# Side-chain replacements in a minibinder for an HTH iclR-type domain-containing protein

The target was an HTH iclR-type domain-containing protein from Burkholderiales.

Target sequence: MHKPIAHQIDAYVVDTLMADLCGHDRRPSAFLVYLCLACEAQRRRAEAVPLSLQEIATRTGLAKSTVQTAIRHLKRRGLLDADQVATTAAPLRRVVMPWRDS

Starting binder sequence: SLPDKRFDKRVDAYLDMVLYIAKLNTPMIEQVAKMLLQILQNKIKTNADKYSPEVVERARKKYKKAAKKILKLLAKGKKEREKAAKKHQ

This is the structural model for those sequences.
Amino acid sequence: MHKPIAHQIDAYVVDTLMADLCGHDRRPSAFLVYLCLACEAQRRRAEAVPLSLQEIATRTGLAKSTVQTAIRHLKRRGLLDADQVATTAAPLRRVVMPWRDS
Amino acid sequence: SLPDKRFDKRVDAYLDMVLYIAKLNTPMIEQVAKMLLQILQNKIKTNADKYSPEVVERARKKYKKAAKKILKLLAKGKKEREKAAKKHQ
Repeated sequence: MHKPIAHQIDAYVVDTLMADLCGHDRRPSAFLVYLCLACEAQRRRAEAVPLSLQEIATRTGLAKSTVQTAIRHLKRRGLLDADQVATTAAPLRRVVMPWRDS
Repeated sequence: SLPDKRFDKRVDAYLDMVLYIAKLNTPMIEQVAKMLLQILQNKIKTNADKYSPEVVERARKKYKKAAKKILKLLAKGKKEREKAAKKHQ
């Protein structure tokens, strides 16, 4: 079933996280990678998604090296799980929503 | 006031981000950019009474100008993607 992107994304991501990552951190690519992963997780109804750096780069239009840097930043900010398990084809990337859980 | 200044800066940063992603020219980006524009428009409307009329009107004008530019970029990018797809058929 196809859903609009707005129904797939927590309001906190747009209302707060965007300003934090893009404005304060000055890393719009990190925000875009976060959106890519969060949307895919929601689409699959899963906490974690098997996406390679190349797949993320293709979806976002970012260079692969930019995606790698964005992922490191997201891990530093606690927005992506630092502990990563590989699947057969791609790393399993778990999006974290710290504002929901304590 | 400080809340007015923060809102004005947030609108600027928000629109800059949408313009940034609009230039990346993927189908995901088109959908994200349109969603973000709609969200900002609604935010300005629903929060209008929380800020001075001058700041709100400035935000509305910034939104209108930027949205026109961004939507043009998205349309151009879609056309370019469609041409590229036909070229490889």

All structures and outcomes here were computed by a prediction model rather than measured, and real binding may differ.

## Variant 1: Tyr14→Val

Tyr14, in the binder's first helix, lay against the target's Val14 and Met18. With valine there, the design was predicted to bind far worse, and the model could not place it reliably. Valine probably lacked the ring's reach across this hydrophobic patch. The starting design remained the parent, the best so far and the basis for the next variant.

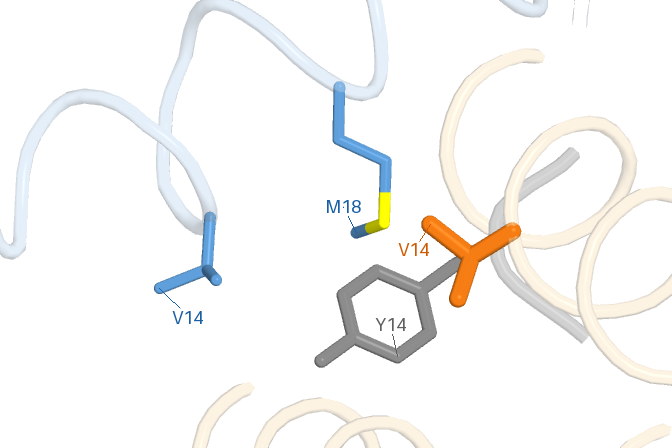
Tyr14→Val, with the old side chain in gray, the new one in orange, and target Val14 and Met18 in blue. In every panel, a dashed line is a polar contact in that particular model; only those that persist from model to model count as bonds in the text.

## Variant 2: Met17→Ser

One helical turn along, binder Met17 touched target Met18, Cys22, Pro28 and Phe31. The serine variant came out ahead in the prediction and became the parent. Ser17 reached only Met18 and Cys22, so fewer contacts were no handicap. A small residue may have let the helix settle more comfortably against the target.

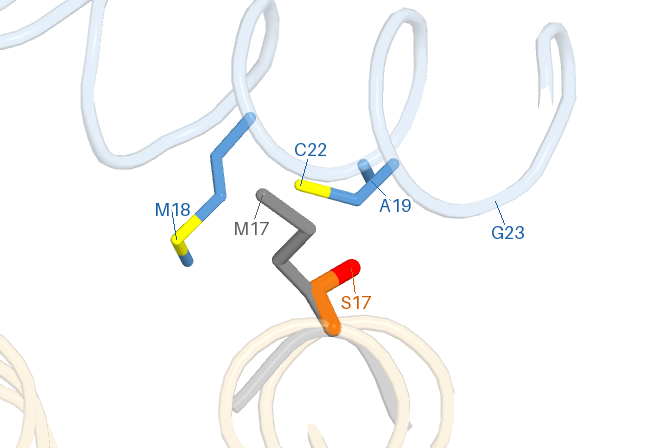
Met17→Ser near target Met18, Ala19, Cys22 and Gly23, with the old binder superimposed on the new pose.

## Variant 3: Thr26→His

Thr26, in the loop between the binder's first two helices, hydrogen-bonded to the backbone of target Thr60 and touched Gly61. Histidine was predicted to be very damaging and was dropped. No dependable complex emerged; the larger ring may have been unable to reproduce the short-range bond made by threonine.

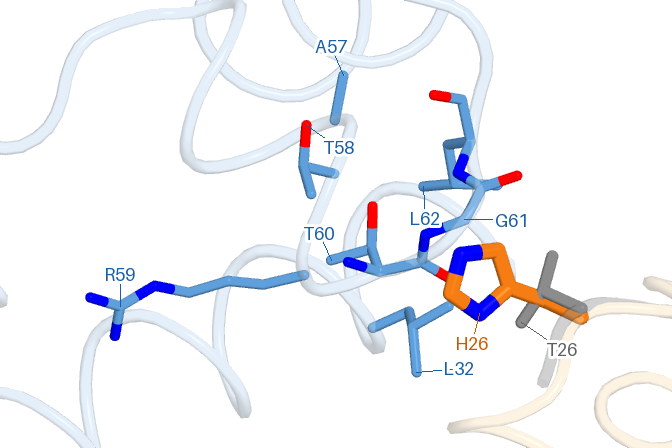
Thr26→His, overlaid on the parent's pose, near target Leu32 and Ala57 through Leu62.

## Variant 4: Leu36→Tyr

From the binder's second helix, Leu36 met target Val14 and Met18, the same patch that binder Tyr14 covered. By the model, the tyrosine variant was much less likely to bind, so leucine stayed. Its placement was uncertain, perhaps because a rigid, hydroxyl-tipped ring crowded a space suited to leucine.

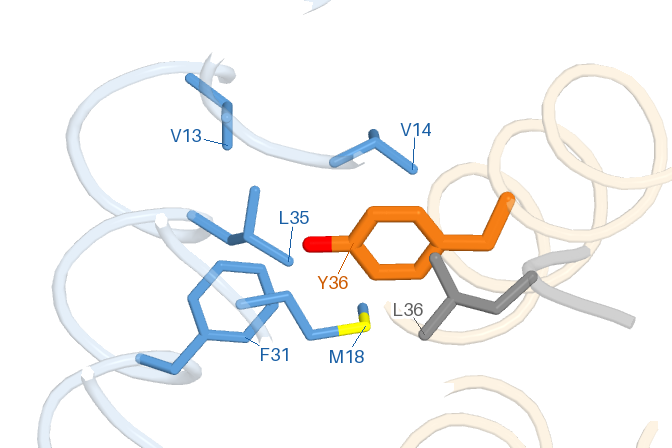
Leu36→Tyr with target Val13, Val14, Met18, Phe31 and Leu35.

## Variant 5: Tyr14→Val

This replacement recurred in the Ser17 parent, where binder Tyr14 still rested on target Val14 and Met18. The result was expected to be a far weaker binder and was discarded. Again there was no convincing pose, suggesting that the ring mattered with either residue at position 17.

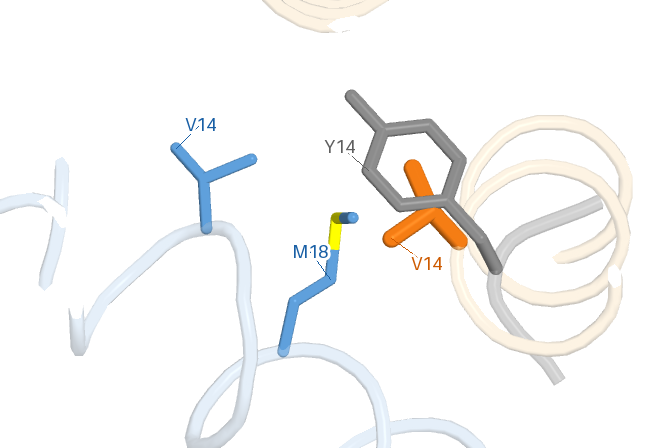
Tyr14→Val beside target Val14 and Met18.

## Variant 6: Met28→Ile and Ile29→Tyr

Early in the binder's second helix, Met28 contacted target Leu32, Cys36 and Thr60, while Ile29 also touched Leu32. The pair of replacements fell far behind in the prediction, and neither was kept. The model found no reliable arrangement. Branching near the backbone at 28 or bulk at 29 could have been responsible, but their effects could not be separated.

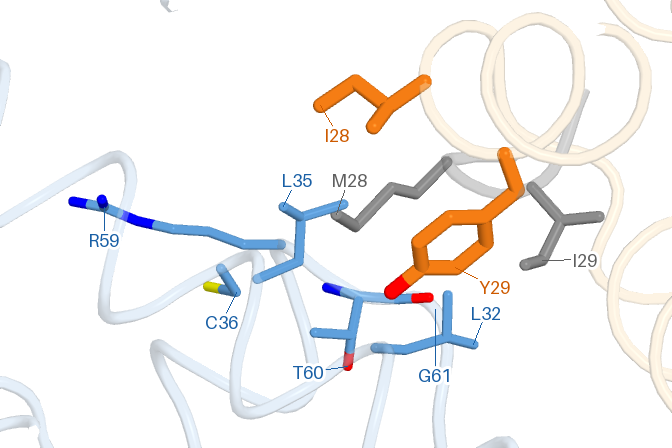
Met28→Ile and Ile29→Tyr near target Leu32, Leu35, Cys36 and Arg59 through Gly61.

## Variant 7: Ile21→Glu

Ile21, in the binder's first helix, sat against target Met18, Cys22 and Phe31. Glutamate was predicted to be severely damaging, leaving the parent unchanged. The binder had no well-defined position, plausibly because burying a charge among these nonpolar side chains would strip away its water without supplying a partner.

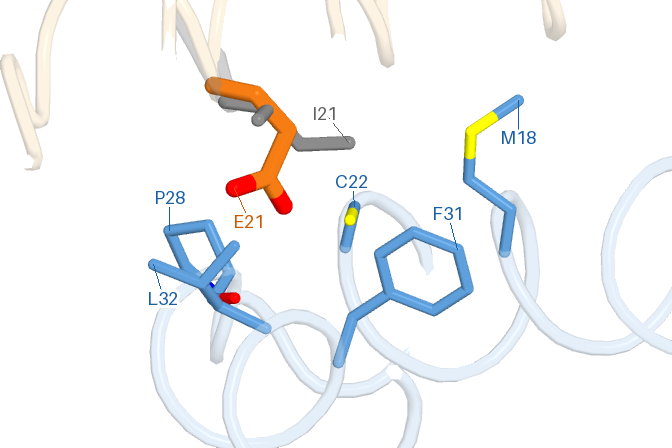
Ile21→Glu, overlaid on the parent's pose, among target Met18, Cys22, Pro28, Phe31 and Leu32.

## Variant 8: Met28→Val and Leu36→Phe

Binder Met28 reached target Leu32, Cys36 and Thr60, and binder Leu36 lay on target Val14 and Met18. Replacing both gave a design predicted to bind much worse, which was set aside. It could not be positioned with confidence. Crowding by a ring at 36 would fit variant 4, although shortening residue 28 might also have contributed.

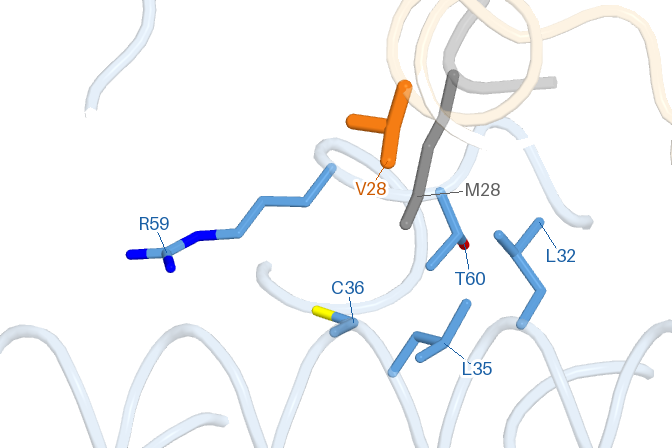
Met28→Val with target Leu32, Leu35, Cys36, Arg59 and Thr60.

## Variant 9: Leu24→Val

Leu24, near the end of the binder's first helix, touched target Pro28. The valine variant was expected to be a weaker binder and was not retained. Val24 contacted target Pro28 and Leu32, but binder Met28 lost its own contact with Leu32. The replacement may have shifted the packing at a neighbor's expense.

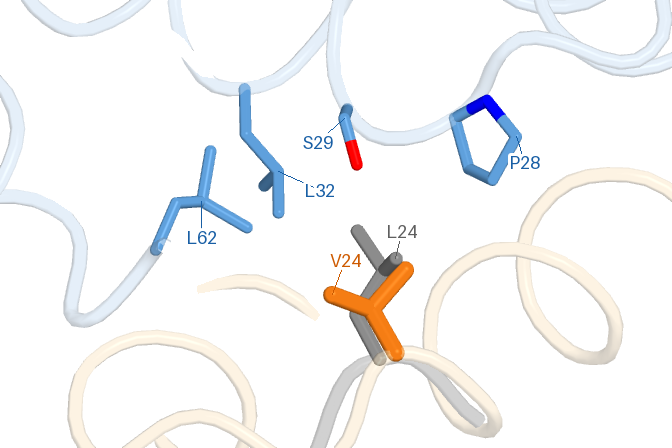
Leu24→Val beside target Pro28, Ser29, Leu32 and Leu62.

## Variant 10: Leu24→Gln

The same binder leucine, resting on target Pro28, became glutamine. The model rated this variant far less likely to bind, and the parent stood. Gln24 only grazed target Leu32 and Leu62, and binder Ile39 lost contact with target Ala6. A polar amide probably suited this largely hydrophobic surface poorly.

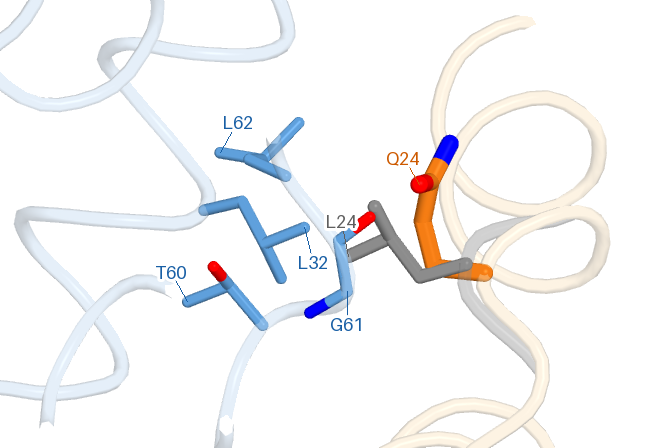
Leu24→Gln near target Leu32, Thr60, Gly61 and Leu62, with the old binder superimposed on the new pose.

## Variant 11: Leu24→Phe

Phenylalanine next took the place of binder Leu24 opposite target Pro28. It came out far behind in the prediction, so leucine remained. No trustworthy pose was obtained. Hydrophobic character alone was apparently insufficient here, and the ring may have been too large.

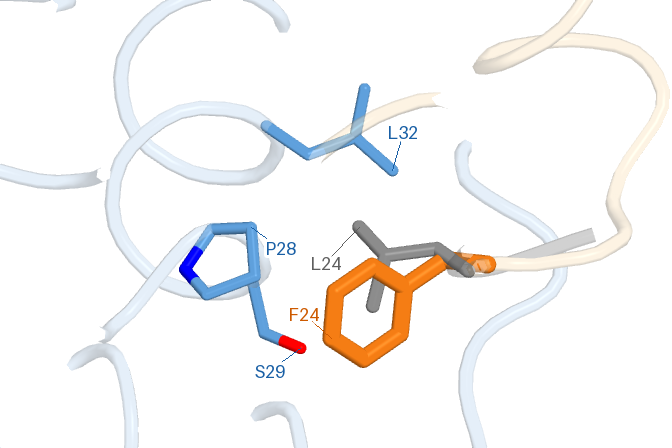
Leu24→Phe, overlaid on the parent's pose, beside target Pro28, Ser29 and Leu32.

## Variant 12: Tyr20→Ala and Met28→Phe

Tyr20, in the binder's first helix, contacted target Cys22, Arg26 and Pro28; binder Met28 met target Leu32, Cys36 and Thr60. Together, the replacements were predicted to be advantageous, and both entered the parent. Ala20 touched only target Pro28, while Phe28 lay against target Leu32, Arg59 and Thr60. Less crowding at 20, a broad packing face at 28, or both could explain the gain.

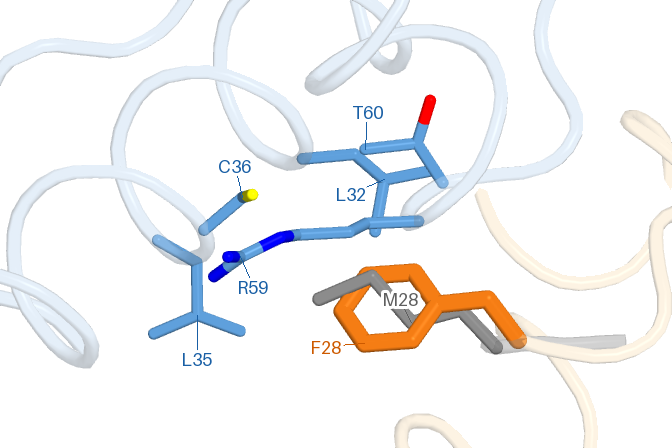
Met28→Phe among target Leu32, Leu35, Cys36, Arg59 and Thr60.

## Variant 13: Ile29→Ala

Binder Ile29 leaned on target Leu32. With alanine, the design was predicted to bind better, and it became the parent. Ala29 scarcely reached Leu32, so direct contact did not explain the gain. Trimming this side chain may have given its neighbors room to fit around that leucine.

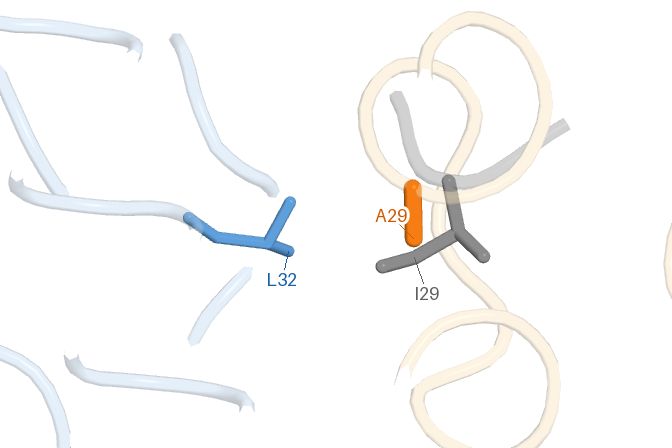
Ile29→Ala next to target Leu32.

## Variant 14: Thr26→Tyr

In the binder's loop, Thr26 still hydrogen-bonded to the backbone of target Thr60 and touched Gly61. Tyrosine came out behind in the prediction and was not adopted. It lay against target Gly61 and Leu62 without the hydrogen bond, and binder Ile21 lost contact with target Met18. The new packing apparently did not repay those losses.

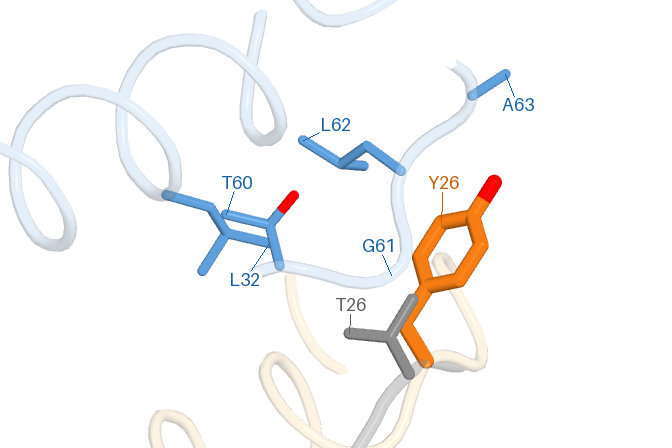
Thr26→Tyr near target Leu32 and Thr60 through Ala63.

## Variant 15: Ile39→Asn

Ile39, further along the binder's second helix, touched target Ala6. Asparagine was predicted to be tolerated, with no clear change, so the parent was kept. Asn39 merely brushed target Ala6 and Val14, suggesting that the isoleucine contact had contributed little.

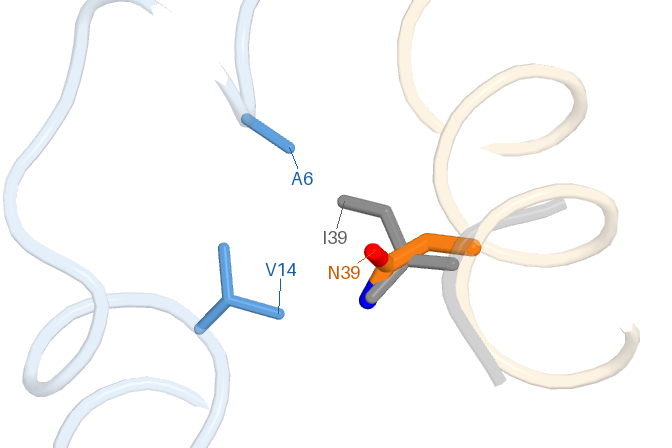
Ile39→Asn with target Ala6 and Val14.

## Variant 16: Leu24→Val and Met35→Tyr

Binder Leu24 now contacted target Pro28, Ser29, Leu32 and Leu62, while Met35, in the second helix, covered target Ile5, Ala6 and Ile9. The variant was predicted to bind about as well as the parent, which it did not displace.

Val24 kept Pro28 and Leu32 as partners, and Tyr35 kept only Ile5. Binder Ala29 gained packing against target Leu32, while binder Ile39 lost target Ala6. The contrast with variant 9 could reflect either the changed parent or compensation by Tyr35.

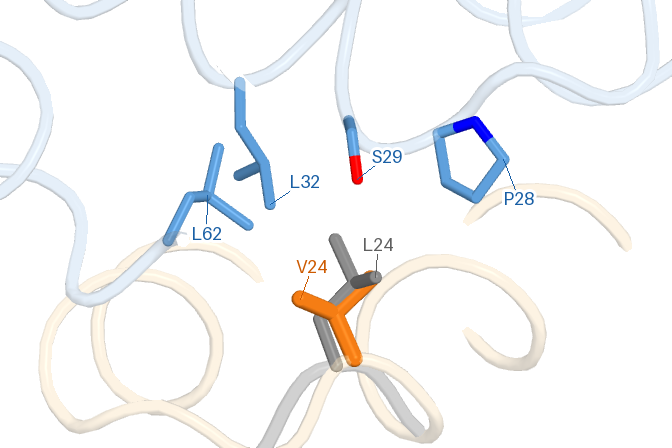
Leu24→Val among target Pro28, Ser29, Leu32 and Leu62.

## Variant 17: Phe28→Leu and Leu36→Pro

In this parent, binder Phe28 touched target Leu32, Cys36 and Thr60, and binder Leu36 met target Val14 and Met18. The double replacement was expected to give a weaker binder and was dropped.

Leu28 no longer reached Cys36, whereas Pro36 retained both partners. Binder Val18 and Ala29 gained contacts with target Met18 and Leu32, respectively, and binder Ile39 lost target Ala6. Proline, which lacks the backbone NH used in helical hydrogen bonds, may have strained the helix, but losing the ring at 28 could also have mattered.

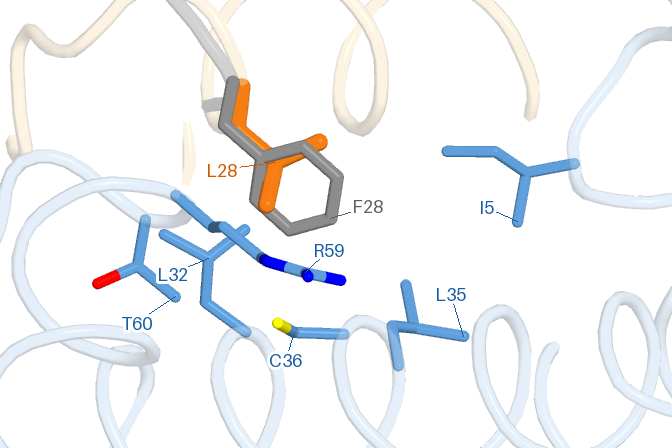
Phe28→Leu with target Ile5, Leu32, Leu35, Cys36, Arg59 and Thr60.

## What the predictions favored

The best design was variant 13, carrying Met17→Ser, Tyr20→Ala, Met28→Phe and Ile29→Ala. It was predicted to bind far better than the starting design, with a confidently modelled interface.

Its sequence: SLPDKRFDKRVDAYLDSVLAIAKLNTPFAEQVAKMLLQILQNKIKTNADKYSPEVVERARKKYKKAAKKILKLLAKGKKEREKAAKKHQ

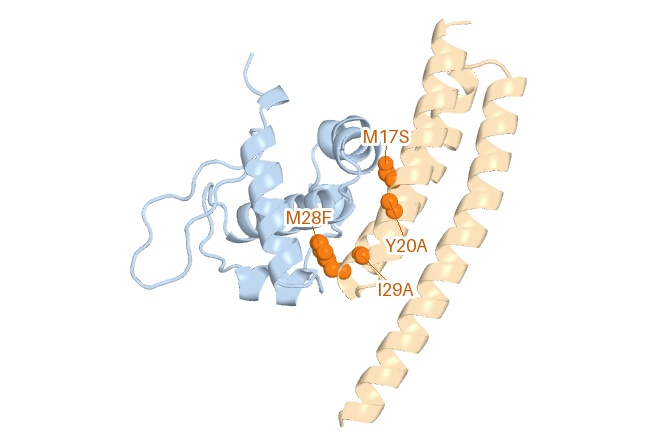
The whole final complex, with the target in pale blue, the binder in pale orange, and side chains differing from the start as orange spheres.

The predictions favored a mostly hydrophobic face with carefully sized side chains. Binder Tyr14 and Leu36 covered target Val14 and Met18, with a ring preferred to valine at 14 and leucine preferred to tyrosine at 36. Binder Ile21 supplied a nonpolar partner for target Met18, Cys22 and Phe31, while binder Leu24, Phe28 and Val32 gathered around target Leu32. Small residues were favored at 17 and 29; Ala20 and Phe28 were supported only as a pair.

Threonine was preferred at binder position 26, where it hydrogen-bonded to the target's backbone. Binder Lys43 formed a salt bridge with target Asp15, although neither it nor Val32 was varied. Binder position 39 appeared more forgiving, as did 35 in a paired replacement.

By the model, the things to avoid were a charge at 21, a polar amide or aromatic ring at 24, bulky rings at 26 or 36, and a short side chain at 14.